The target is a TIR domain-containing protein from a Chloroflexota bacterium, and the sequence shown may be a single domain of it.

Target sequence: MTRTVFLSFAAEDQWLASALRSEAEHRGGGLEFRDSAVWEPFGRARRAHVERLLRACSATICLVGKTTWRSDAVNWEIRKSRQLGKRVIAVRLSPEVSRFPEALIKPGVTVLPRDIEEVARALDVAA

The binder is a nanobody (VHH), starting from: QVQLVESGGGSVQAGGSLRLSCAASGNISGVVRMGWFRQGPGKEREGVASIIRSTGTTYYTDSVKGRFTISQDNAKNTIYLQMNSLKPEDTAMYFCAGDAYRRDPLGSGKSTMYWGRGTQVTVSS

Structure prediction before any mutation:
């Protein structure tokens, strides 16, 4: 059973997001990531596309880097995910990251290191 | 498939410079972003720099801003990393990577990441 997960991240972190997707591919099934094209402007058309993706995903992961906290796109994606009843998990892209998007700050939010096995475990995805 | 071949690694004294190259071959039409990761001894692989092939827009990790410059020559399907003012902490295996992202007309996306074998950069005190 494949779990499809939306990745929310700031444009500068796309390089790490792509690497994490590659790790999921090599892990061998069960976990599939989706995102919107973060290099494109965050406007009405992109927001409509993201909402369609979120409805099709079982969960949202926010990849938190140094500038993620101030990303309007990330904050909107997290708020929309919660509005749609999707589970939201945070992944800290490096140990020194301390600022989180306002939309992500909630008691009990799961925060994980950048580790595909930790992510898979949190989402109950068998290897 | 896409093949990525790095070159230009080596040893240099602190303060020195190196220029890395990565030549891409194969079916590269879907590759939207190319760039560099590095992995130092006992450390996690980290992103260094990347460039969007269509726009030339660049991104750098903070620790290399002002010292490293990524560039591309699309006629040769090659990217470069000019590394100036090198420090011992820049010592790592440097990997070229290419992100082949496709969005279908219905909005669903798929990404395939291609990796080179890596080239060693060693910076001595």
């Amino acid at each position: 059973m494949t779990r499809t997960v939306f990745l929310s991240f700031a444009a500068e972190d796309q390089w790490l997001a792509s690497a994490l997707r590659s790790e999921a591919e090599h892990r061998g099934g069960g976990l599939e990531f989706r995102d919107s094209a973060v290099w494109e402007p965050f406007g009405r058309a992109r927001r409509a596309h993201v909402e369609r993706l979120l409805r099709a995903c079982s969960a949202t992961i926010c990849l938190v880097g140094k500038t993620t906290w101030r990303s309007d796109a990330v904050n909107w994606e997290i708020r929309k995910s919660r509005q749609l009843g999707k589970r939201v998990i945070a992944v800290r892209l490096s140990p020194e990251v301390s600022r989180f998007p306002e939309a992500l700050i909630k008691p009990g939010v799961t925060v994980l290191p950048r580790d595909i096995e930790e992510v898979a475990r949190a989402l109950d995805v068998a290897a | 498939q896409v093949q990525l071949v790095e070159s230009g690694g080596g040893s240099v004294q602190a303060g020195g410079s190196l220029r890395l190259s990565c030549a891409a071959s194969g079916n590269i039409s879907g590759v939207v972003r190319m760039g560099w990761f590095r992995q130092g001894p006992g450390k996690e692989r980290e992103g260094v720099a990347s460039i969007i092939r269509s726009t030339g827009t660049t991104y750098y990790t903070d620790s290399v801003k002002g010292r490293f410059t990524i560039s591309q020559d699309n006629a040769k399907n090659t990217i470069y990393l000019q590394m100036n003012s090198l420090k011992p902490e820049d010592t790592a295996m440097y990997f070229c990577a290419g992100d082949a992202y496709r969005r279908d007309p219905l909005g669903s996306g798929k990404s395939t990441m291609y990796w080179g074998r890596g080239t060693q950069v060693t910076v001595s005190s």

The target site centers on a helical stretch carrying Gln14, Trp15, Ser18, Ala19, Arg21, Ser22 and Glu25. It also takes in the strand residue Arg34 and the loop residues Asp35, Trp39, Lys66 and Arg114. Numbering runs sequentially along each chain and follows no antibody scheme.

All structures and effects on binding here are a prediction model's estimates, not measurements. Each step is compared with the baseline, the best design up to that point.

## Step 1: Positions 33 and 103

The binder's Arg33 goes to Asn and Arg103 to Met. Arg33, in CDR1, lies against target Gln14 and Trp15 and hydrogen-bonds to Gln14, while Arg103, in CDR3, has no stable contact. Against the target, this form is predicted to perform far worse than the baseline. No reliable binding pose emerges, so contacts cannot explain the loss.

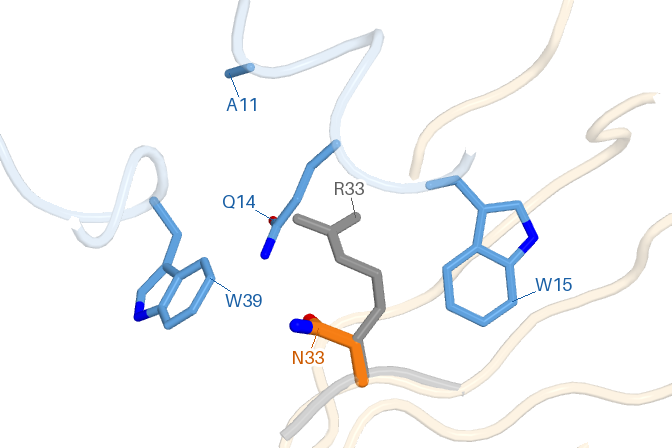
Arg33 to Asn, overlaid on the earlier pose, with the old side chain gray, the new one orange, and target Ala11, Gln14, Trp15 and Trp39 blue. Each close-up shows one of several predicted models, with close polar atoms joined by dashes; the description keeps to bonds found in a majority of the models.

## Step 2: Positions 33 and 106

The binder is altered by Arg33 to Ser, beside target Gln14 and Trp15, and Leu106 to Gly, at a CDR3 position with no consistent partner. Its predicted grip loosens. The variant cannot be placed with confidence, and neither edit can be singled out.

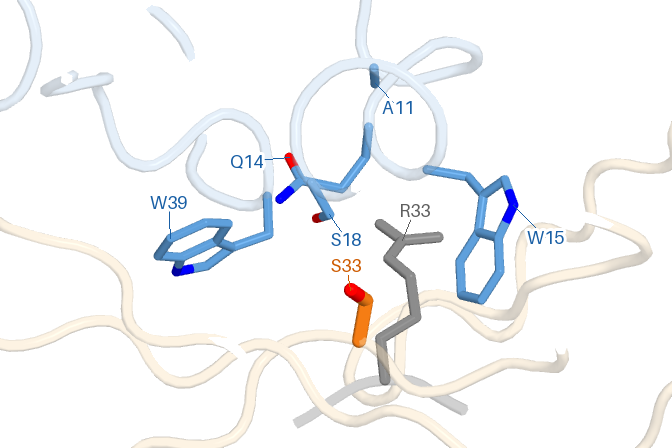
Arg33 to Ser, with target Gln14, Trp15, Ser18 and Trp39.

## Step 3: Positions 110 and 111

In CDR3, Lys110 goes to Ile and Ser111 to Gly. The lysine grazes target Glu25, and the serine hydrogen-bonds to target Arg21. With both edits, the target is expected to be held far more tightly, and this becomes the baseline.

Ile110 has no stable contact, and Gly111 only brushes Arg21 and Glu25. Elsewhere, binder Tyr101 gains packing and hydrogen bonding with target Asp35, while Arg33 loses its hydrogen bond to Gln14. The benefit may be indirect, with CDR3 settling into a better shape.

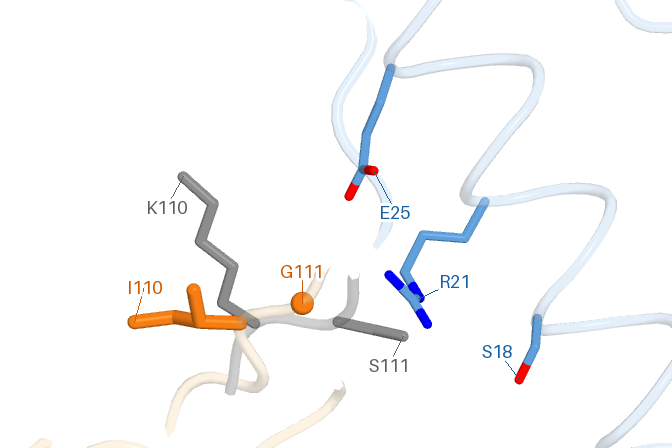
Ser111 to Gly and Lys110 to Ile, with target Ser18, Arg21 and Glu25.

## Step 4: Positions 33 and 99

The edits are Arg33 to Asp and Asp99 to Tyr. Arg33 rests on target Gln14 and Trp15; Asp99, in CDR3, hydrogen-bonds to target Ser18 and forms a salt bridge with Arg21. Predicted affinity falls sharply, and no dependable pose is found. Replacing a small, paired acid with a bulky ring is a plausible cause, though Asp33 may contribute.

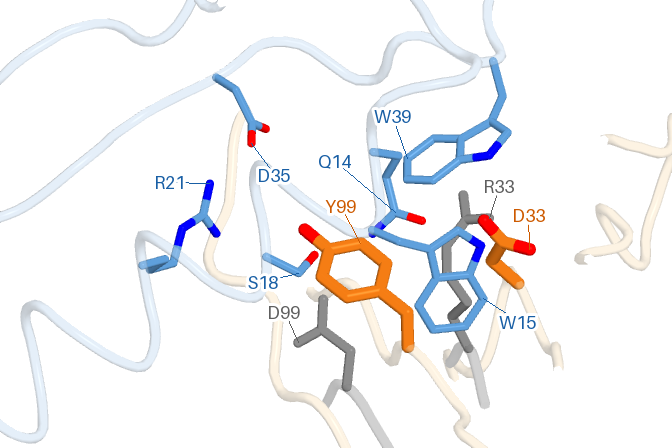
Asp99 to Tyr and Arg33 to Asp, with target Gln14, Trp15, Ser18 and Arg21.

## Step 5: Positions 99 and 101

Asp99, the partner of target Ser18 and Arg21, goes to Arg, and Tyr101 goes to Leu. The tyrosine lies against target Arg21, Asp35 and Trp39, hydrogen-bonding to the side chain and backbone of Asp35. This form is computed to perform far worse than the baseline. Its pose is uncertain, but Arg99 would presumably repel target Arg21.

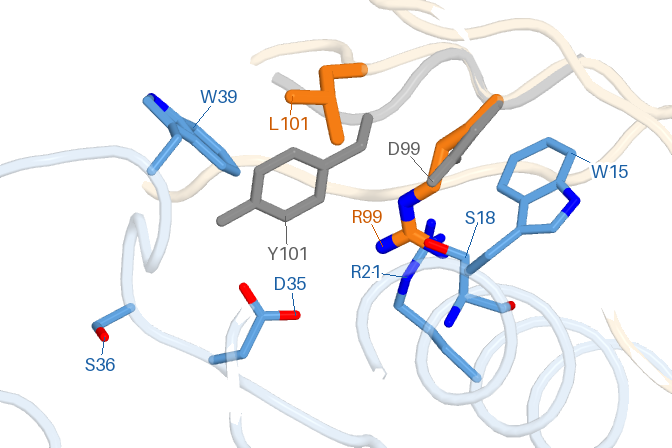
Asp99 to Arg and Tyr101 to Leu, overlaid on the earlier pose, with target Ser18, Arg21, Asp35 and Trp39.

## Step 6: Positions 101 and 113

The binder is altered by Tyr101 to Leu, facing target Asp35, and Met113 to Phe, where CDR3 covers target Trp15, Ser18 and Ser22. Its modelled grip loosens greatly.

Leu101 loses the bonds to Asp35, while Phe113 keeps the methionine's partners and adds Ala19. The pose moves, breaking binder Trp36's backbone hydrogen bond to target Trp15 and binder Glu44's salt bridge with target Arg114. The rigid ring may fit the helix less well than flexible methionine, but its effect is not isolated.

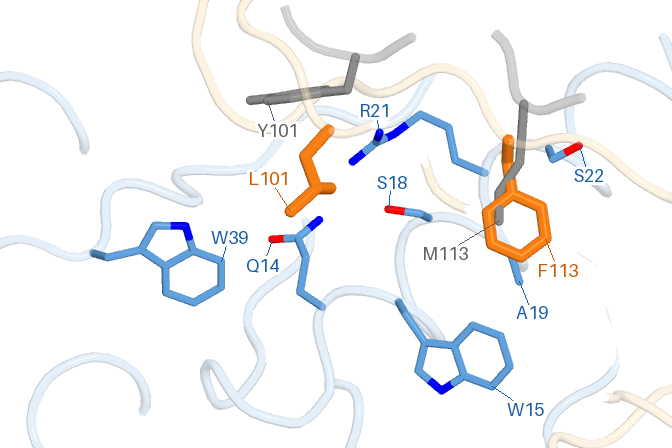
Met113 to Phe and Tyr101 to Leu, with target Trp15, Ser18, Ala19, Ser22 and Trp39.

## Step 7: Positions 33 and 50

Arg33 goes to Ile and Ser50, in CDR2, to Val. Both old residues touch target Trp15, and Arg33 also touches Gln14. Should these edits be adopted, the target is predicted to be held far more weakly.

Ile33 meets target Gln14 and Trp39, but neither new residue holds Trp15. The binder's framework also loses contacts with target Ala19 and Arg114. Poorer packing around Trp15 probably outweighs gains such as a salt bridge from binder Asp104 to target Arg34.

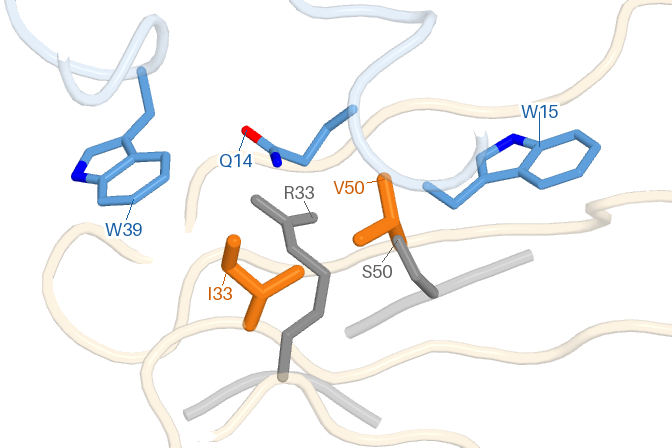
Arg33 to Ile and Ser50 to Val, with target Gln14, Trp15 and Trp39.

## Step 8: Positions 50 and 103

The edits are Ser50 to Thr and Arg103 to Pro. Ser50 touches target Trp15, and in this baseline Arg103 lies against target Ala37 and His49, hydrogen-bonding to the latter. Computed affinity decreases.

Thr50 adds a hydrogen bond to Trp15, but Pro103 has no lasting contact, and the binder shifts, losing Trp36's backbone bond to Trp15. Either a stiffened loop or extra bulk at position 50 could be responsible.

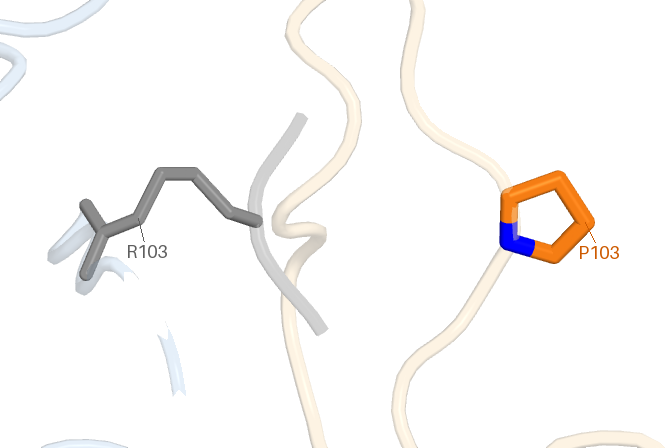
Arg103 to Pro, with the old binder overlaid on the new pose and no target residue near enough to draw.

## Step 9: Positions 33 and 99

Arg33, against target Gln14 and Trp15, goes to Trp, and Asp99, bonded to target Ser18 and Arg21, goes to Ser. This form is predicted to perform worse than the baseline.

Trp33 keeps the packing and hydrogen-bonds to Ser18, which Ser99 scarcely reaches. The Arg21 salt bridge disappears, and the pose moves at the cost of framework bonds to target Trp15 and Arg114. The new hydrogen bond apparently cannot make up for these losses.

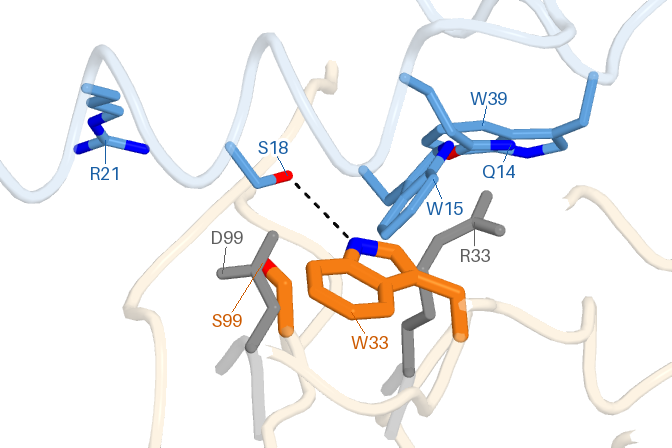
Arg33 to Trp and Asp99 to Ser, with target Gln14, Trp15, Ser18 and Arg21.

## Step 10: Positions 33 and 101

The binder is altered by Arg33 to Pro, beside target Gln14 and Trp15, and Tyr101 to Gly, beside target Arg21, Asp35 and Trp39. Its predicted grip stays about the same, and the baseline is retained.

Gly101 only skims Arg21. Pro33 keeps the arginine's partners and reaches target Trp39, as do binder Val32 and Ile52. Added nonpolar packing there may offset the lost bonds to Asp35.

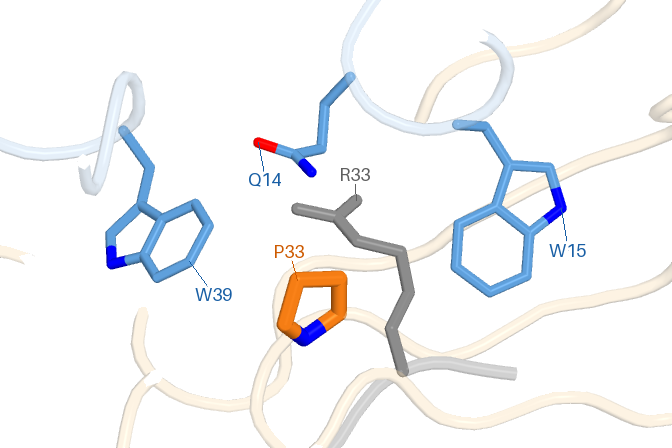
Arg33 to Pro, with target Gln14, Trp15 and Trp39.

## Step 11: Position 98

Gly98, a CDR3 residue in faint contact with target Trp15, goes to Arg. With this edit, the target is expected to be held far more weakly. No trustworthy pose results; there is probably no room for a long, charged side chain so near Trp15.

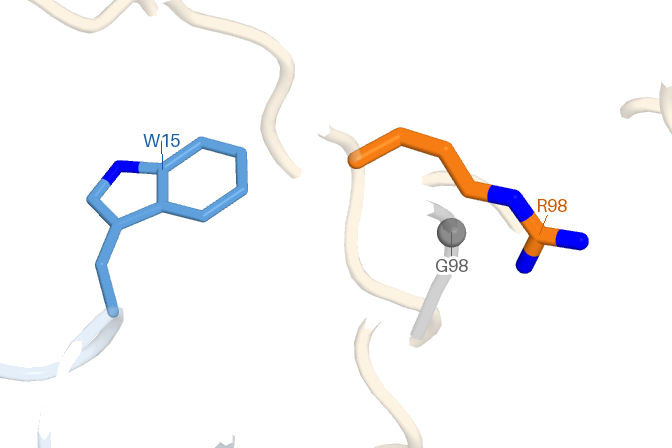
Gly98 to Arg, with target Trp15.

## Step 12: Position 33

The sole edit is Arg33 to His, where the arginine lies against target Gln14 and Trp15. Predicted affinity drops steeply, and the pose is unresolved. Perhaps the short, polar ring cannot reproduce the packing of arginine's hydrocarbon stem.

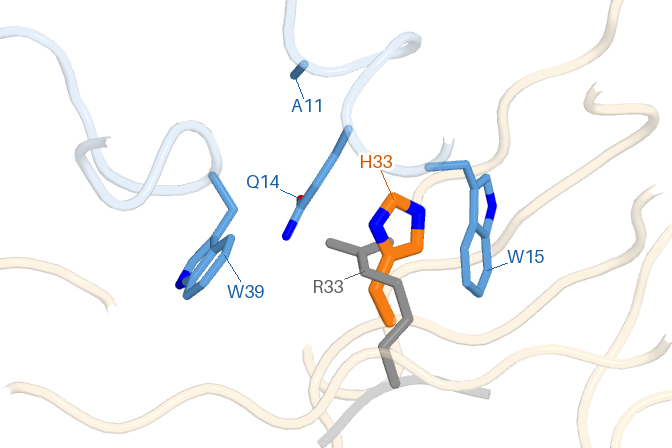
Arg33 to His, with target Ala11, Gln14, Trp15 and Trp39.

## Step 13: Position 50

Ser50, which sits against target Trp15, goes to Gly. This form is modelled as performing far worse than the baseline, with no reliable placement. Removing the side chain may leave a gap beside Trp15 or make CDR2 too mobile.

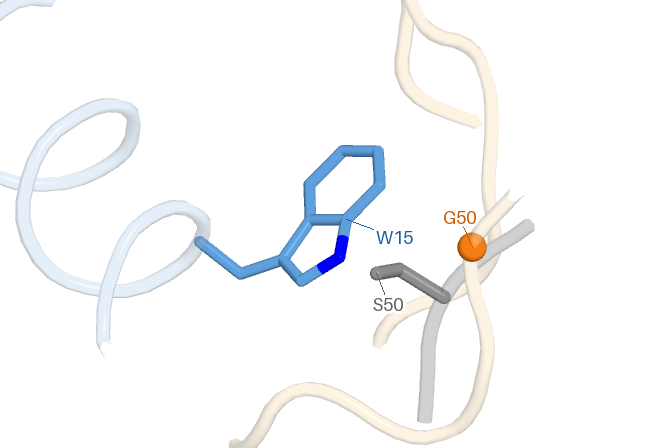
Ser50 to Gly, with target Trp15.

## Step 14: Position 101

The binder is altered by Tyr101 to Arg, replacing the ring that touches target Arg21 and Trp39 and hydrogen-bonds to Asp35. Its predicted grip tightens, and the edit joins the baseline.

Arg101 forms a salt bridge with Asp35, despite lying near the like-charged Arg21. Binder Asp104 also pairs with target Arg34, and binder Leu106 reaches target Ala56. These gains likely outweigh the repulsion and the loss of binder Arg45's backbone bond to target Arg114.

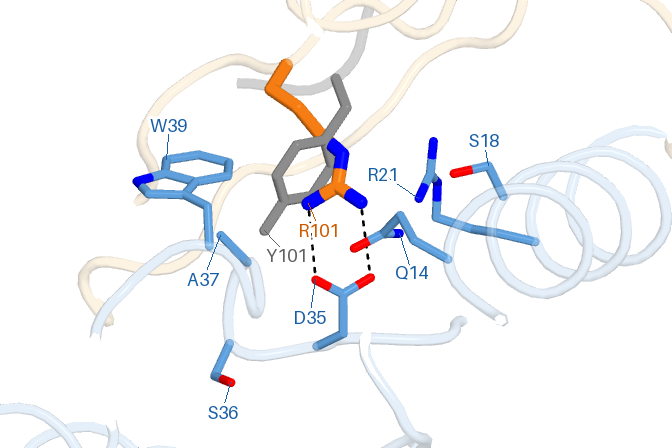
Tyr101 to Arg, with target Arg21, Asp35 and Trp39.

## Step 15: Positions 33 and 112

Arg33, on target Gln14 and Trp15, goes to Ile, and Thr112, in CDR3 and just grazing target Arg21 and Glu25, goes to Arg. With these edits, the target is predicted to be held more tightly, and both are carried forward.

Arg112 forms a salt bridge with Glu25, and the backbone of binder Gly111 hydrogen-bonds to Arg21. Ile33 keeps Gln14 and Trp15 and, with binder Val32, picks up target Trp39. Charge pairing and nonpolar packing may both help. Since Ile33 is accommodated here, Val50 looks the likelier cause of the loss in step 7, although the baselines differ.

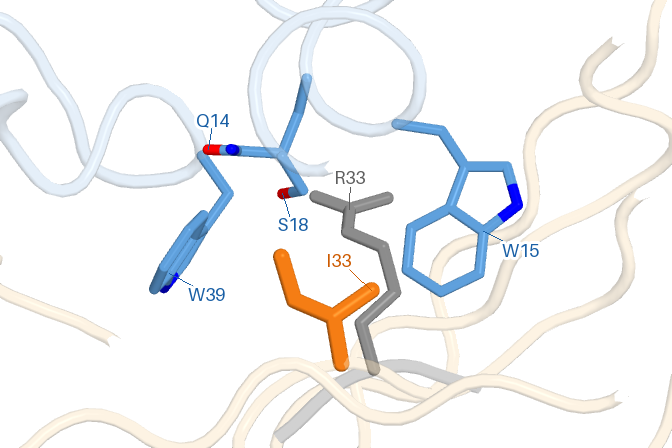
Arg33 to Ile, with target Gln14, Trp15, Ser18 and Trp39.

## Step 16: Position 52

The edit is Ile52 to Met, where CDR2 meets target Trp39. Computed affinity decreases, so isoleucine stays. Met52 still touches Trp39, and binder Leu106 loses target Ala56. The local contacts do not explain the decline.

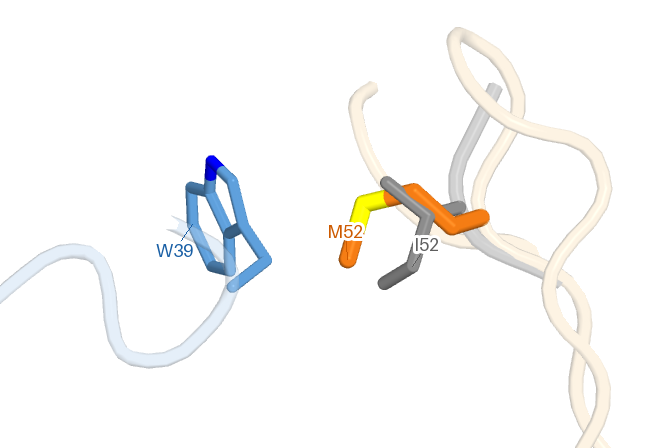
Ile52 to Met, with target Trp39.

## The best design and what the target favors

The best design comes from step 15 and carries Arg33 to Ile, Tyr101 to Arg, Lys110 to Ile, Ser111 to Gly and Thr112 to Arg. It is predicted to bind far better than the start, with a confidently modelled interface.

Final sequence: QVQLVESGGGSVQAGGSLRLSCAASGNISGVVIMGWFRQGPGKEREGVASIIRSTGTTYYTDSVKGRFTISQDNAKNTIYLQMNSLKPEDTAMYFCAGDARRRDPLGSGIGRMYWGRGTQVTVSS

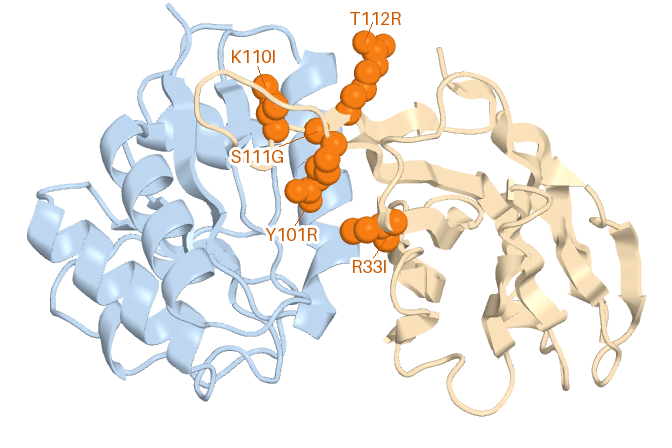
The final complex, with the target pale blue, the binder pale orange and side chains that differ from the start as orange spheres.

The predictions favor a close fit around target Trp15, supplied by binder Ile33, Phe37, Ser50, Ala97 and Met113, with backbone hydrogen bonds from Trp36 and Ala49. Serine at 50, glycine at 98 and methionine at 113 are best kept. Target Trp39 appears to suit compact nonpolar partners, here Val32, Ile33 and Ile52.

Around this core, the predictions favor complementary charges along CDR3: Asp99 for target Arg21, Arg101 for Asp35, Asp104 for Arg34 and Arg112 for Glu25. Ile110 and Gly111 bring the largest predicted gain as a pair, possibly through loop shape.

The predictions argue against His33, Gly50, Met52 and Arg98 on the binder, each unfavorable alone. Replacing Asp99 or putting a branched residue at 50 also accompanies weaker predicted binding every time, though always alongside a second edit.